Antibody Fv substitutions against a Bacteroidota nucleotidyltransferase domain-containing protein

The binder covered a surface built from a helix near the target's C-terminus, the neighbouring strands and loops, and a lysine on a separate helix. The target sequence may represent one domain of this Bacteroidota protein. Nothing was assayed: all structures and effects on binding were model predictions.

Target: MKETDLDAIAVVLKDETAVRQALIFGSRAKGNYRPGSDVDIVLKGENITSQITAHISFLLNDEGLLPYKFDVLNYYTIDNKDLIDHINRVGKIIYSV

Starting Fv: VH: EVQLQQSGAELVRAGSSVKMSCKASGYEFTLYNINWVKQRPGQGLEWIGYILPYNGDAKYNEKFKGKTTLTVDKSSSTAYMQLRSLTSEDSAVYFCARNPEDTGMNAFQYWGQGTTLTVSS VL: DIQMTQTTSSLSASLGDRVTISCRASQDIEGYLNWYQQKPDGTVKLLIYYADDLASGVPSRFSGSGSGTDYSLTISNLEQEDIATYFCQQNAFSTLTFGGGTKLEIK

Numbering runs sequentially along each chain. Binder residues carry VH or VL, and unprefixed residues belong to the target. Each variant was made from the running best and compared with it.

1. VH p.Tyr50Phe, VH p.Gly104Asn and VL p.Leu96Gly together were predicted to be severely damaging. VH Tyr50 had hydrogen-bonded to Asp85 and Asn88, VL Leu96 had rested against Arg89, and VH Gly104 had grazed Gly91 to Ile93. The variant could not be placed reliably on the target. Removing a hydroxyl and a packing side chain may have contributed, but neither was tested alone.

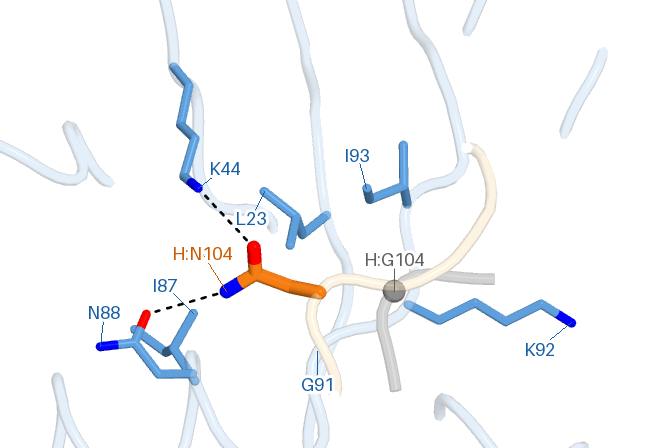
VH p.Gly104Asn with target Gly91, Lys92 and Ile93; close-ups show old side chains in gray, new ones in orange and target residues in blue. Throughout, dashed lines are the polar contacts of just the one model drawn; the text goes by what most predictions agree on, which may be fewer bonds.

2. The combination of VH p.Tyr50Arg, VH p.Gly104Ser and VL p.Phe93Tyr was predicted to be tolerated, leaving the running best unchanged. VH Arg50 lost the tyrosine's hydrogen bonds, VH Asn33 lost its bond to Asn88, and VL Tyr93 made no lasting contact. Meanwhile, VH Ser104 bonded to the backbone of Ile87 and Gly91, and VH Lys59 formed a salt bridge with Asp85. These gains may have offset the losses.

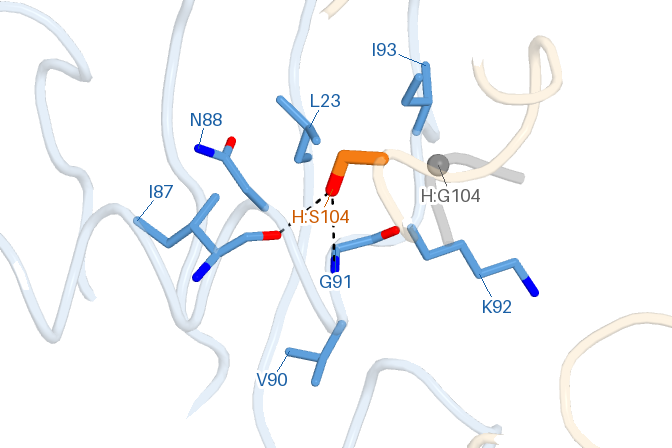
VH p.Gly104Ser with target Ile87, Asn88 and Gly91.

3. For VH p.Pro100Gly, VH p.Met105Glu and VL p.Asn91Ser, the predicted effect was severely damaging. VH Met105 had packed against Val90 and paired its backbone with Gly91, VL Asn91 had hydrogen-bonded to Arg89, and VH Pro100 had only brushed Ile93. No dependable binding arrangement emerged, so contacts could not identify the cause.

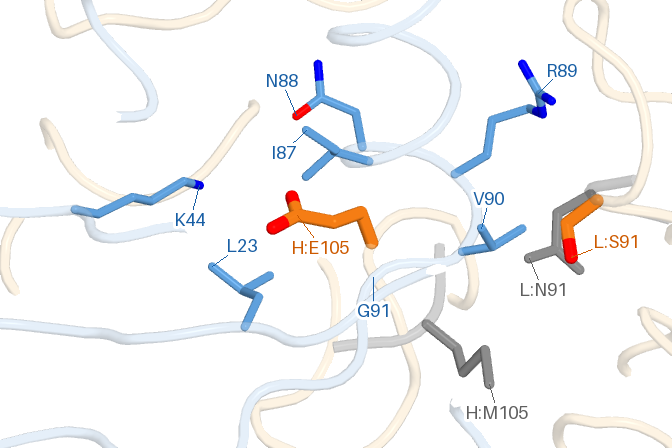
VH p.Met105Glu and VL p.Asn91Ser, laid onto the earlier design's pose, with target Arg89, Val90 and Gly91.

4. Three adjacent CDR-L3 substitutions, VL p.Asn91Val, p.Ala92Leu and p.Phe93Leu, were predicted to be damaging. VL Val91 lost the asparagine's hydrogen bonds to Arg89, whereas VL Leu92 kept its backbone bond and VL Leu93 lay clear of the target. Contacts also shifted elsewhere, with VH Tyr50 releasing Asp85. Weaker anchoring around Arg89 was one plausible cause.

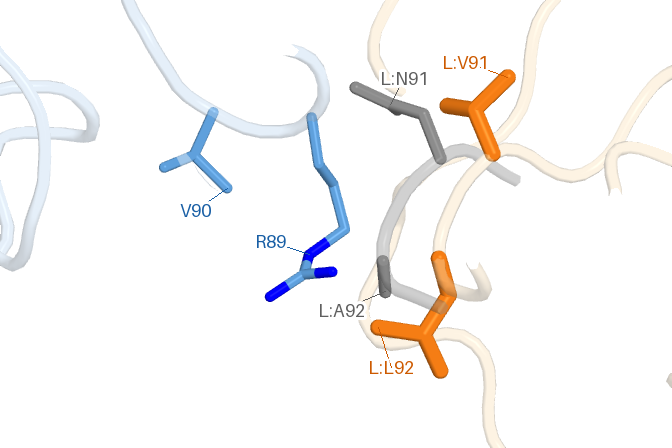
VL p.Asn91Val and p.Ala92Leu with target Arg89 and Val90.

5. Pairing VH p.Leu52Tyr with VL p.Ser94Arg was predicted to be severely damaging. VH Leu52 had lain at the edge of contact with Tyr75, Ile84 and Asn88, and VL Ser94 near Asp85 and Arg89. The variant's placement was uncertain. A large ring may have crowded the first site, or the added positive charge may have repelled Arg89.

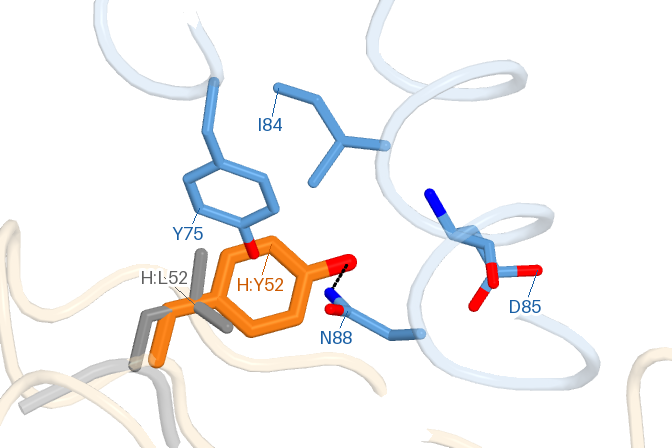
VH p.Leu52Tyr with target Tyr75, Ile84 and Asn88.

6. On its own, VL p.Thr95Pro was predicted to be advantageous and became the running best. Neither residue touched the target consistently, and the VL Asp53 salt bridge to Lys30 disappeared, so contacts did not explain the gain. Proline restricts the backbone and is common here in kappa light chains; it may have steadied CDR-L3.

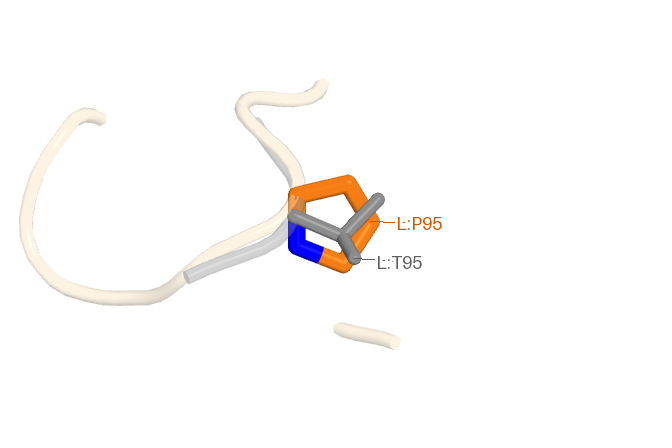
VL p.Thr95Pro, with no target residue close enough to be drawn.

7. VH p.Tyr32Trp with VL p.Asn91Met was predicted to be damaging. VH Trp32 packed against Ile93 but lacked the tyrosine's hydrogen bond to Gln21. VL Met91 bonded to Arg89 through its own backbone, whereas the asparagine side chain had reached the target's backbone. VH Gly104 also lost a backbone bond with Gly91. The bulkier residues seemed poor replacements for well-placed polar groups.

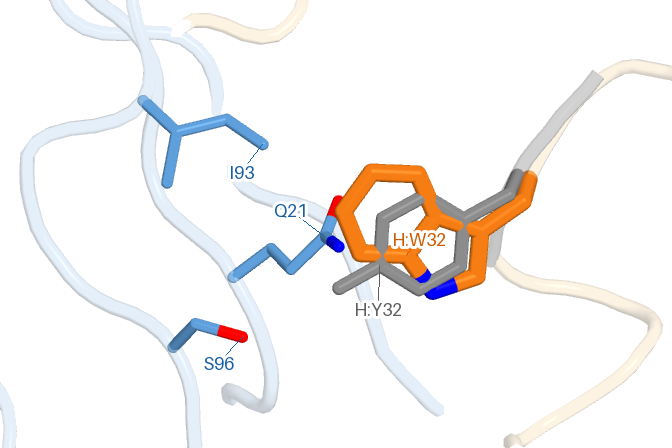
VH p.Tyr32Trp with target Gln21, Ile93 and Ser96.

8. The prediction for VH p.Leu52Ile with VH p.Asn106Gly was advantageous, and both were carried forward. VH Ile52 packed against Tyr75, which the leucine had only grazed. VH Gly106 gave up side-chain contacts with Asn88 and Arg89 but kept the backbone bond to Arg89. VH Met105 gained packing against Leu23 and Asn88, although VH Gly104 lost its bond with Gly91. Glycine may have let CDR-H3 settle closer, but the pair was not separated.

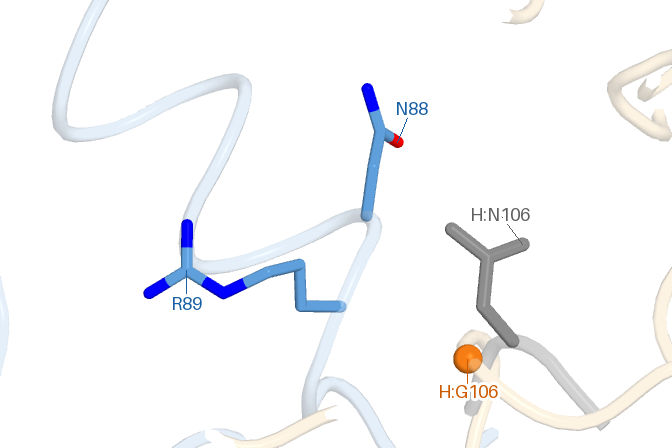
VH p.Asn106Gly with target Asn88 and Arg89.

9. Together, VH p.Pro100Gly, VH p.Met105Gln and VL p.Glu30Asp were predicted to be advantageous, and all entered the running best. VH Gln105 preserved the methionine's packing against Leu23, Asn88 and Gly91 and its backbone bond with Gly91, while also reaching Arg89. The shorter VL Asp30 switched salt-bridge partner from Arg28 to Lys30. VH Gly100 made no persistent contact, so any contribution was presumably through loop shape.

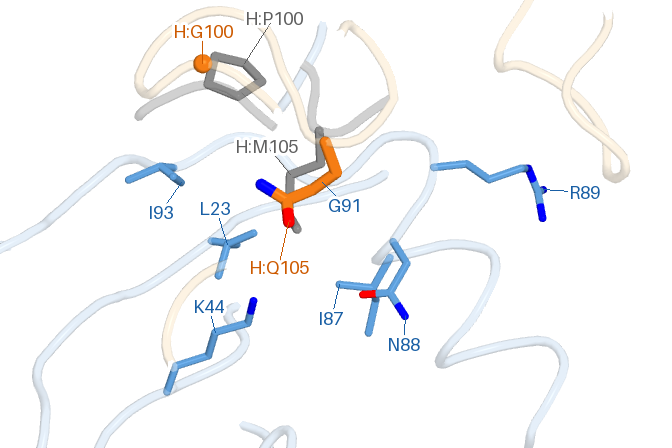
VH p.Met105Gln and p.Pro100Gly with target Leu23, Asn88, Arg89, Gly91 and Ile93.

10. Combining VH p.Leu31Ile, VH p.Tyr54Phe and VL p.Asn91Ile was predicted to be damaging. VH Ile31 retained contacts with Arg20, Gln21 and Lys44, and VH Phe54 stayed against Tyr76. VL Ile91 packed against Arg89 and Val90 and bonded to Arg89 through its backbone, but lost the side-chain hydrogen bond. VH Gln105 exchanged some packing for hydrogen bonds. These mixed changes left the cause unclear, although VL 91 had again become hydrophobic.

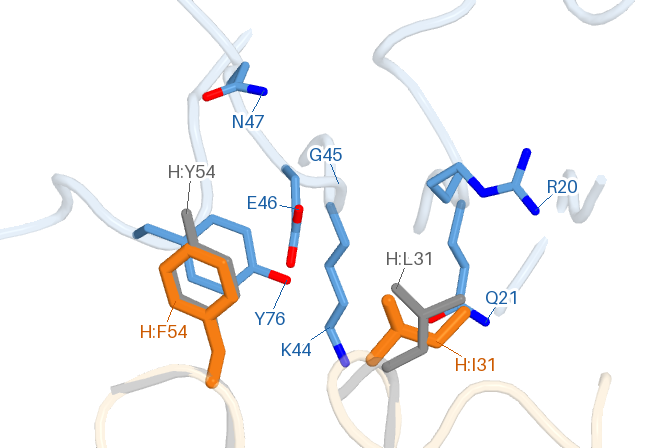
VH p.Leu31Ile and p.Tyr54Phe with target Arg20, Gln21, Lys44 and Tyr76.

11. VH p.Glu28Met plus VL p.Ser94Asp was predicted to be tolerated and was not kept. VH Met28 traded the salt bridge to Arg20 for packing against Glu46, while VL Asp94 brought a like charge close to Asp85. Neither electrostatic change appeared decisive, perhaps because water screened these sites.

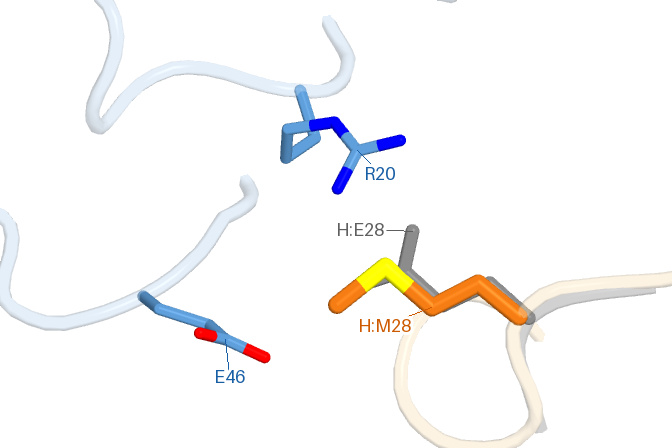
VH p.Glu28Met with target Arg20 and Glu46.

12. The reversion VH p.Gln105Met was predicted to be neutral, and glutamine stayed. Methionine touched Ile87 instead of Arg89, with the remaining packing and the Gly91 backbone bond intact. A long, flexible side chain seemed to matter more than its polarity, suggesting that the gain in variant 9 owed more to the other substitutions.

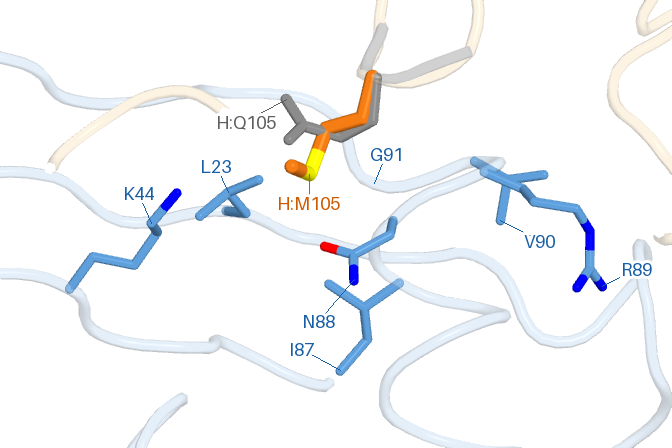
VH p.Gln105Met with target Leu23, Ile87, Asn88, Arg89 and Gly91.

13. A severely damaging effect was predicted for VH p.Asn33Asp, VH p.Tyr54Phe and VH p.Gln105His. VH Asp33 kept the hydrogen bond to Asn88 and added one to Tyr75, VH Phe54 remained against Tyr76, and VH His105 gained bonds to Lys44 and Gly91. VH Lys59 lost its packing against Asp85, but the contacts hardly explained so large a decline. Burying a carboxylate or a rigid ring may have cost more than the new bonds returned.

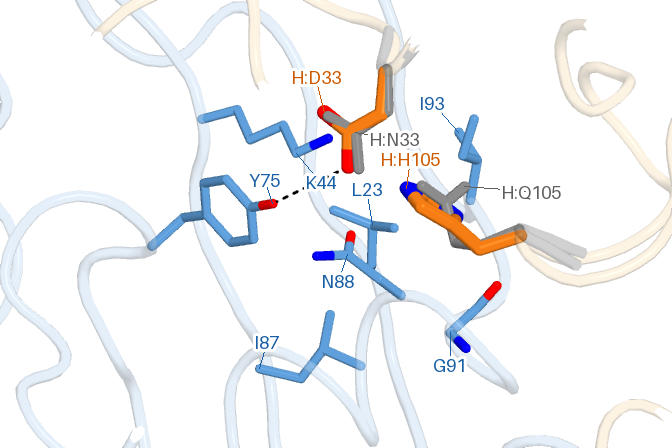
VH p.Gln105His and p.Asn33Asp with target Lys44, Tyr75, Asn88 and Gly91.

14. Alone, VH p.Tyr54Lys was predicted to be tolerated, without displacing the running best. The lysine still packed against Tyr76 and added a salt bridge to Glu46, and VL Asp53 regained Lys30. Its aliphatic stem apparently stood in for the ring, while the extra charge pairs brought no net benefit.

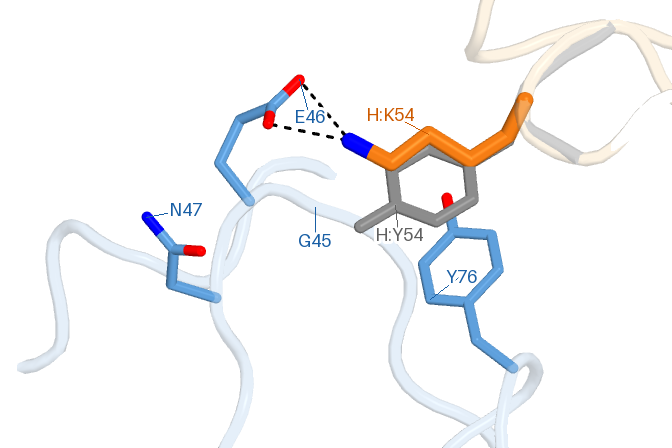
VH p.Tyr54Lys with target Glu46 and Tyr76.

15. VH p.Ile52Ala, VH p.Tyr54Phe and VL p.Tyr32Phe were jointly predicted to be damaging. VH Ala52 no longer reached Tyr75, although VH Phe54 now touched both Tyr75 and Tyr76. VL Phe32 stayed against Val90, VL Asp52 gained a salt bridge to Lys30, and VH Leu31 lost Gln21. A gap left by the isoleucine was a plausible cause, but VH Phe54 had also appeared in damaging variants 10 and 13.

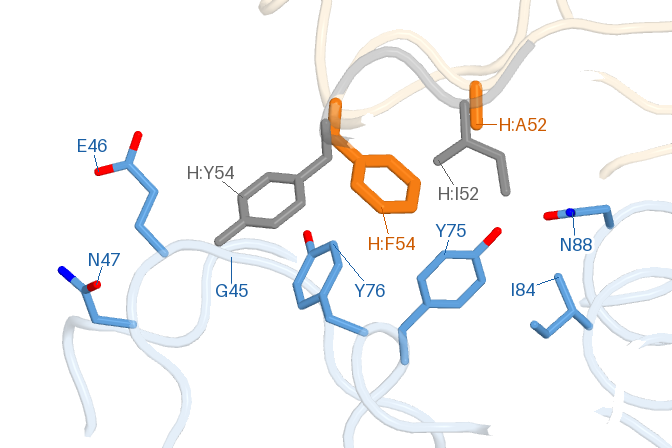
VH p.Tyr54Phe and p.Ile52Ala with target Tyr75, Tyr76 and Ile84.

16. With VH p.Gly104Phe and VL p.Phe93Val, the variant was predicted to be tolerated but was not adopted. The new ring reached Ala29, Val90 and Lys92, where glycine had only skimmed Gly91. VL Val93, like the phenylalanine before it, was marginal to Arg89. VH 104 seemed to have spare room, though filling it gave no net gain in this pairing.

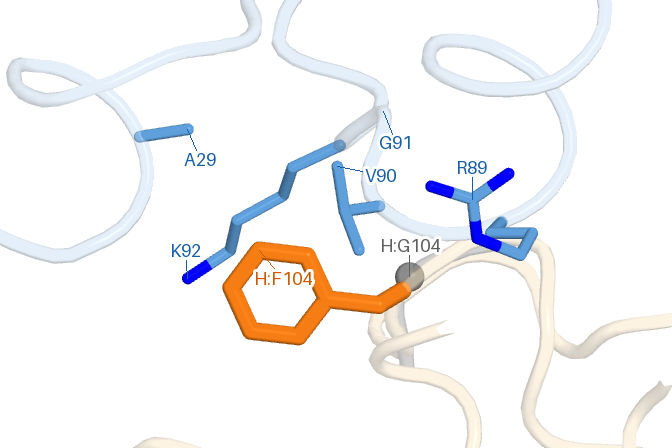
VH p.Gly104Phe with target Ala29, Val90 and Lys92.

17. The single substitution VL p.Asn91Ser was predicted to be neutral, and asparagine was retained. Serine lost the side-chain bond to the Arg89 backbone but bonded to that residue through its own backbone. The asparagine bond was therefore dispensable here. Since methionine and isoleucine had also made the backbone bond, small size or polarity may have mattered more.

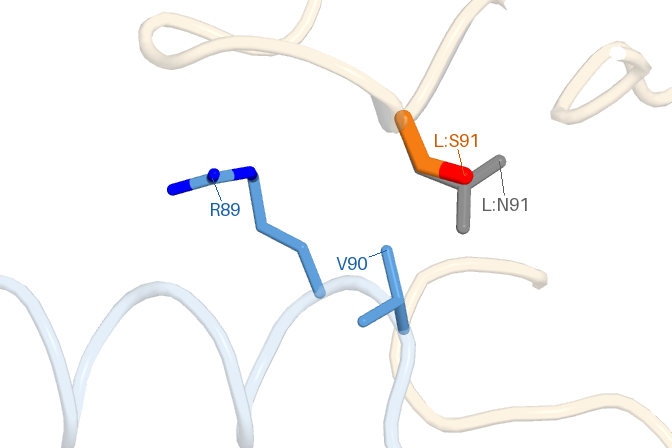
VL p.Asn91Ser with target Arg89 and Val90.

18. VH p.Thr30Tyr, VH p.Tyr54Leu and VH p.Gln105Glu were predicted to be tolerated and were not carried forward. VH Tyr30 packed against Gly45 and Glu46, where threonine had only neared Tyr76, and VH Leu54 touched Glu46 and Tyr76. VH Glu105 lost Arg89 but kept the Gly91 bond and formed a salt bridge with Lys44, which may have offset its charge. Every substitution in variant 3 had now proved acceptable elsewhere, implicating their combination or the earlier background.

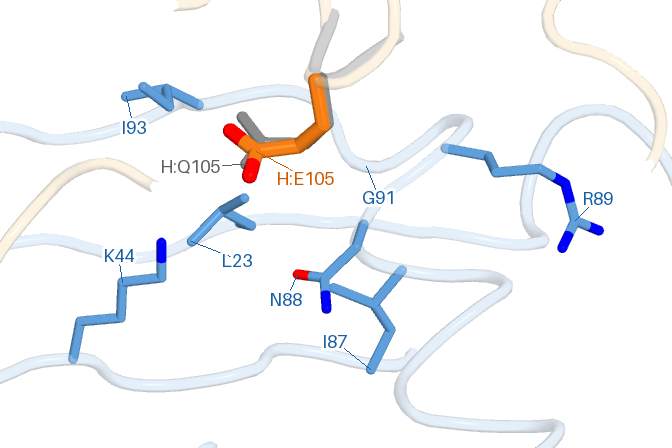
VH p.Gln105Glu with target Leu23, Lys44, Asn88 and Gly91.

The best design overall was variant 9, carrying VH p.Leu52Ile, p.Pro100Gly, p.Met105Gln and p.Asn106Gly with VL p.Glu30Asp and p.Thr95Pro. It was predicted to be strongly advantageous over the start, with a confidently modelled interface.

Final Fv: VH: EVQLQQSGAELVRAGSSVKMSCKASGYEFTLYNINWVKQRPGQGLEWIGYIIPYNGDAKYNEKFKGKTTLTVDKSSSTAYMQLRSLTSEDSAVYFCARNGEDTGQGAFQYWGQGTTLTVSS VL: DIQMTQTTSSLSASLGDRVTISCRASQDIDGYLNWYQQKPDGTVKLLIYYADDLASGVPSRFSGSGSGTDYSLTISNLEQEDIATYFCQQNAFSPLTFGGGTKLEIK

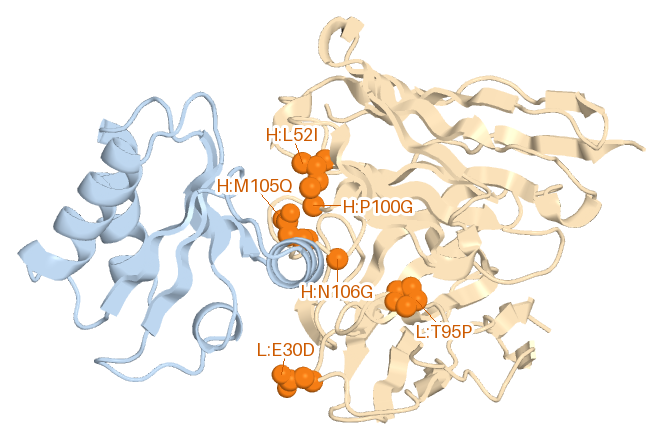
The final complex, with the target in pale blue, the binder in pale orange and side chains that differ from the start as orange spheres.

The predictions favored a binder centred on the target's Asp85 to Gly91 stretch. VH Gln105, VH Gly106 and VL Ala92 held Gly91 and Arg89 through backbone hydrogen bonds, VH Asn33 and VH Tyr50 bonded to Asn88, and VL Leu96 and VL Tyr32 packed against Arg89 and Val90. Around this core, VH Leu31 and VH Tyr32 engaged Gln21, and VL Asp30 paired with Lys30.

The favored side chains were long and flexible at VH 105, small and polar at VL 91, and medium-sized and hydrophobic at VH 52 against Tyr75. Proline at VL 95 was the only isolated gain, while glycines at VH 100 and VH 106 arrived within advantageous combinations. VH 54 accepted tyrosine, lysine or leucine against Tyr76, and VH 28, VH 104 and VL 93 appeared permissive.

The predictions argued against larger hydrophobic residues at VL 91, tyrosine or alanine at VH 52, tryptophan at VH 32, phenylalanine at VH 54, and VH Asp33 with VH His105, although all were seen only in combinations. Extra salt bridges or hydrogen bonds were no guarantee of better predicted binding.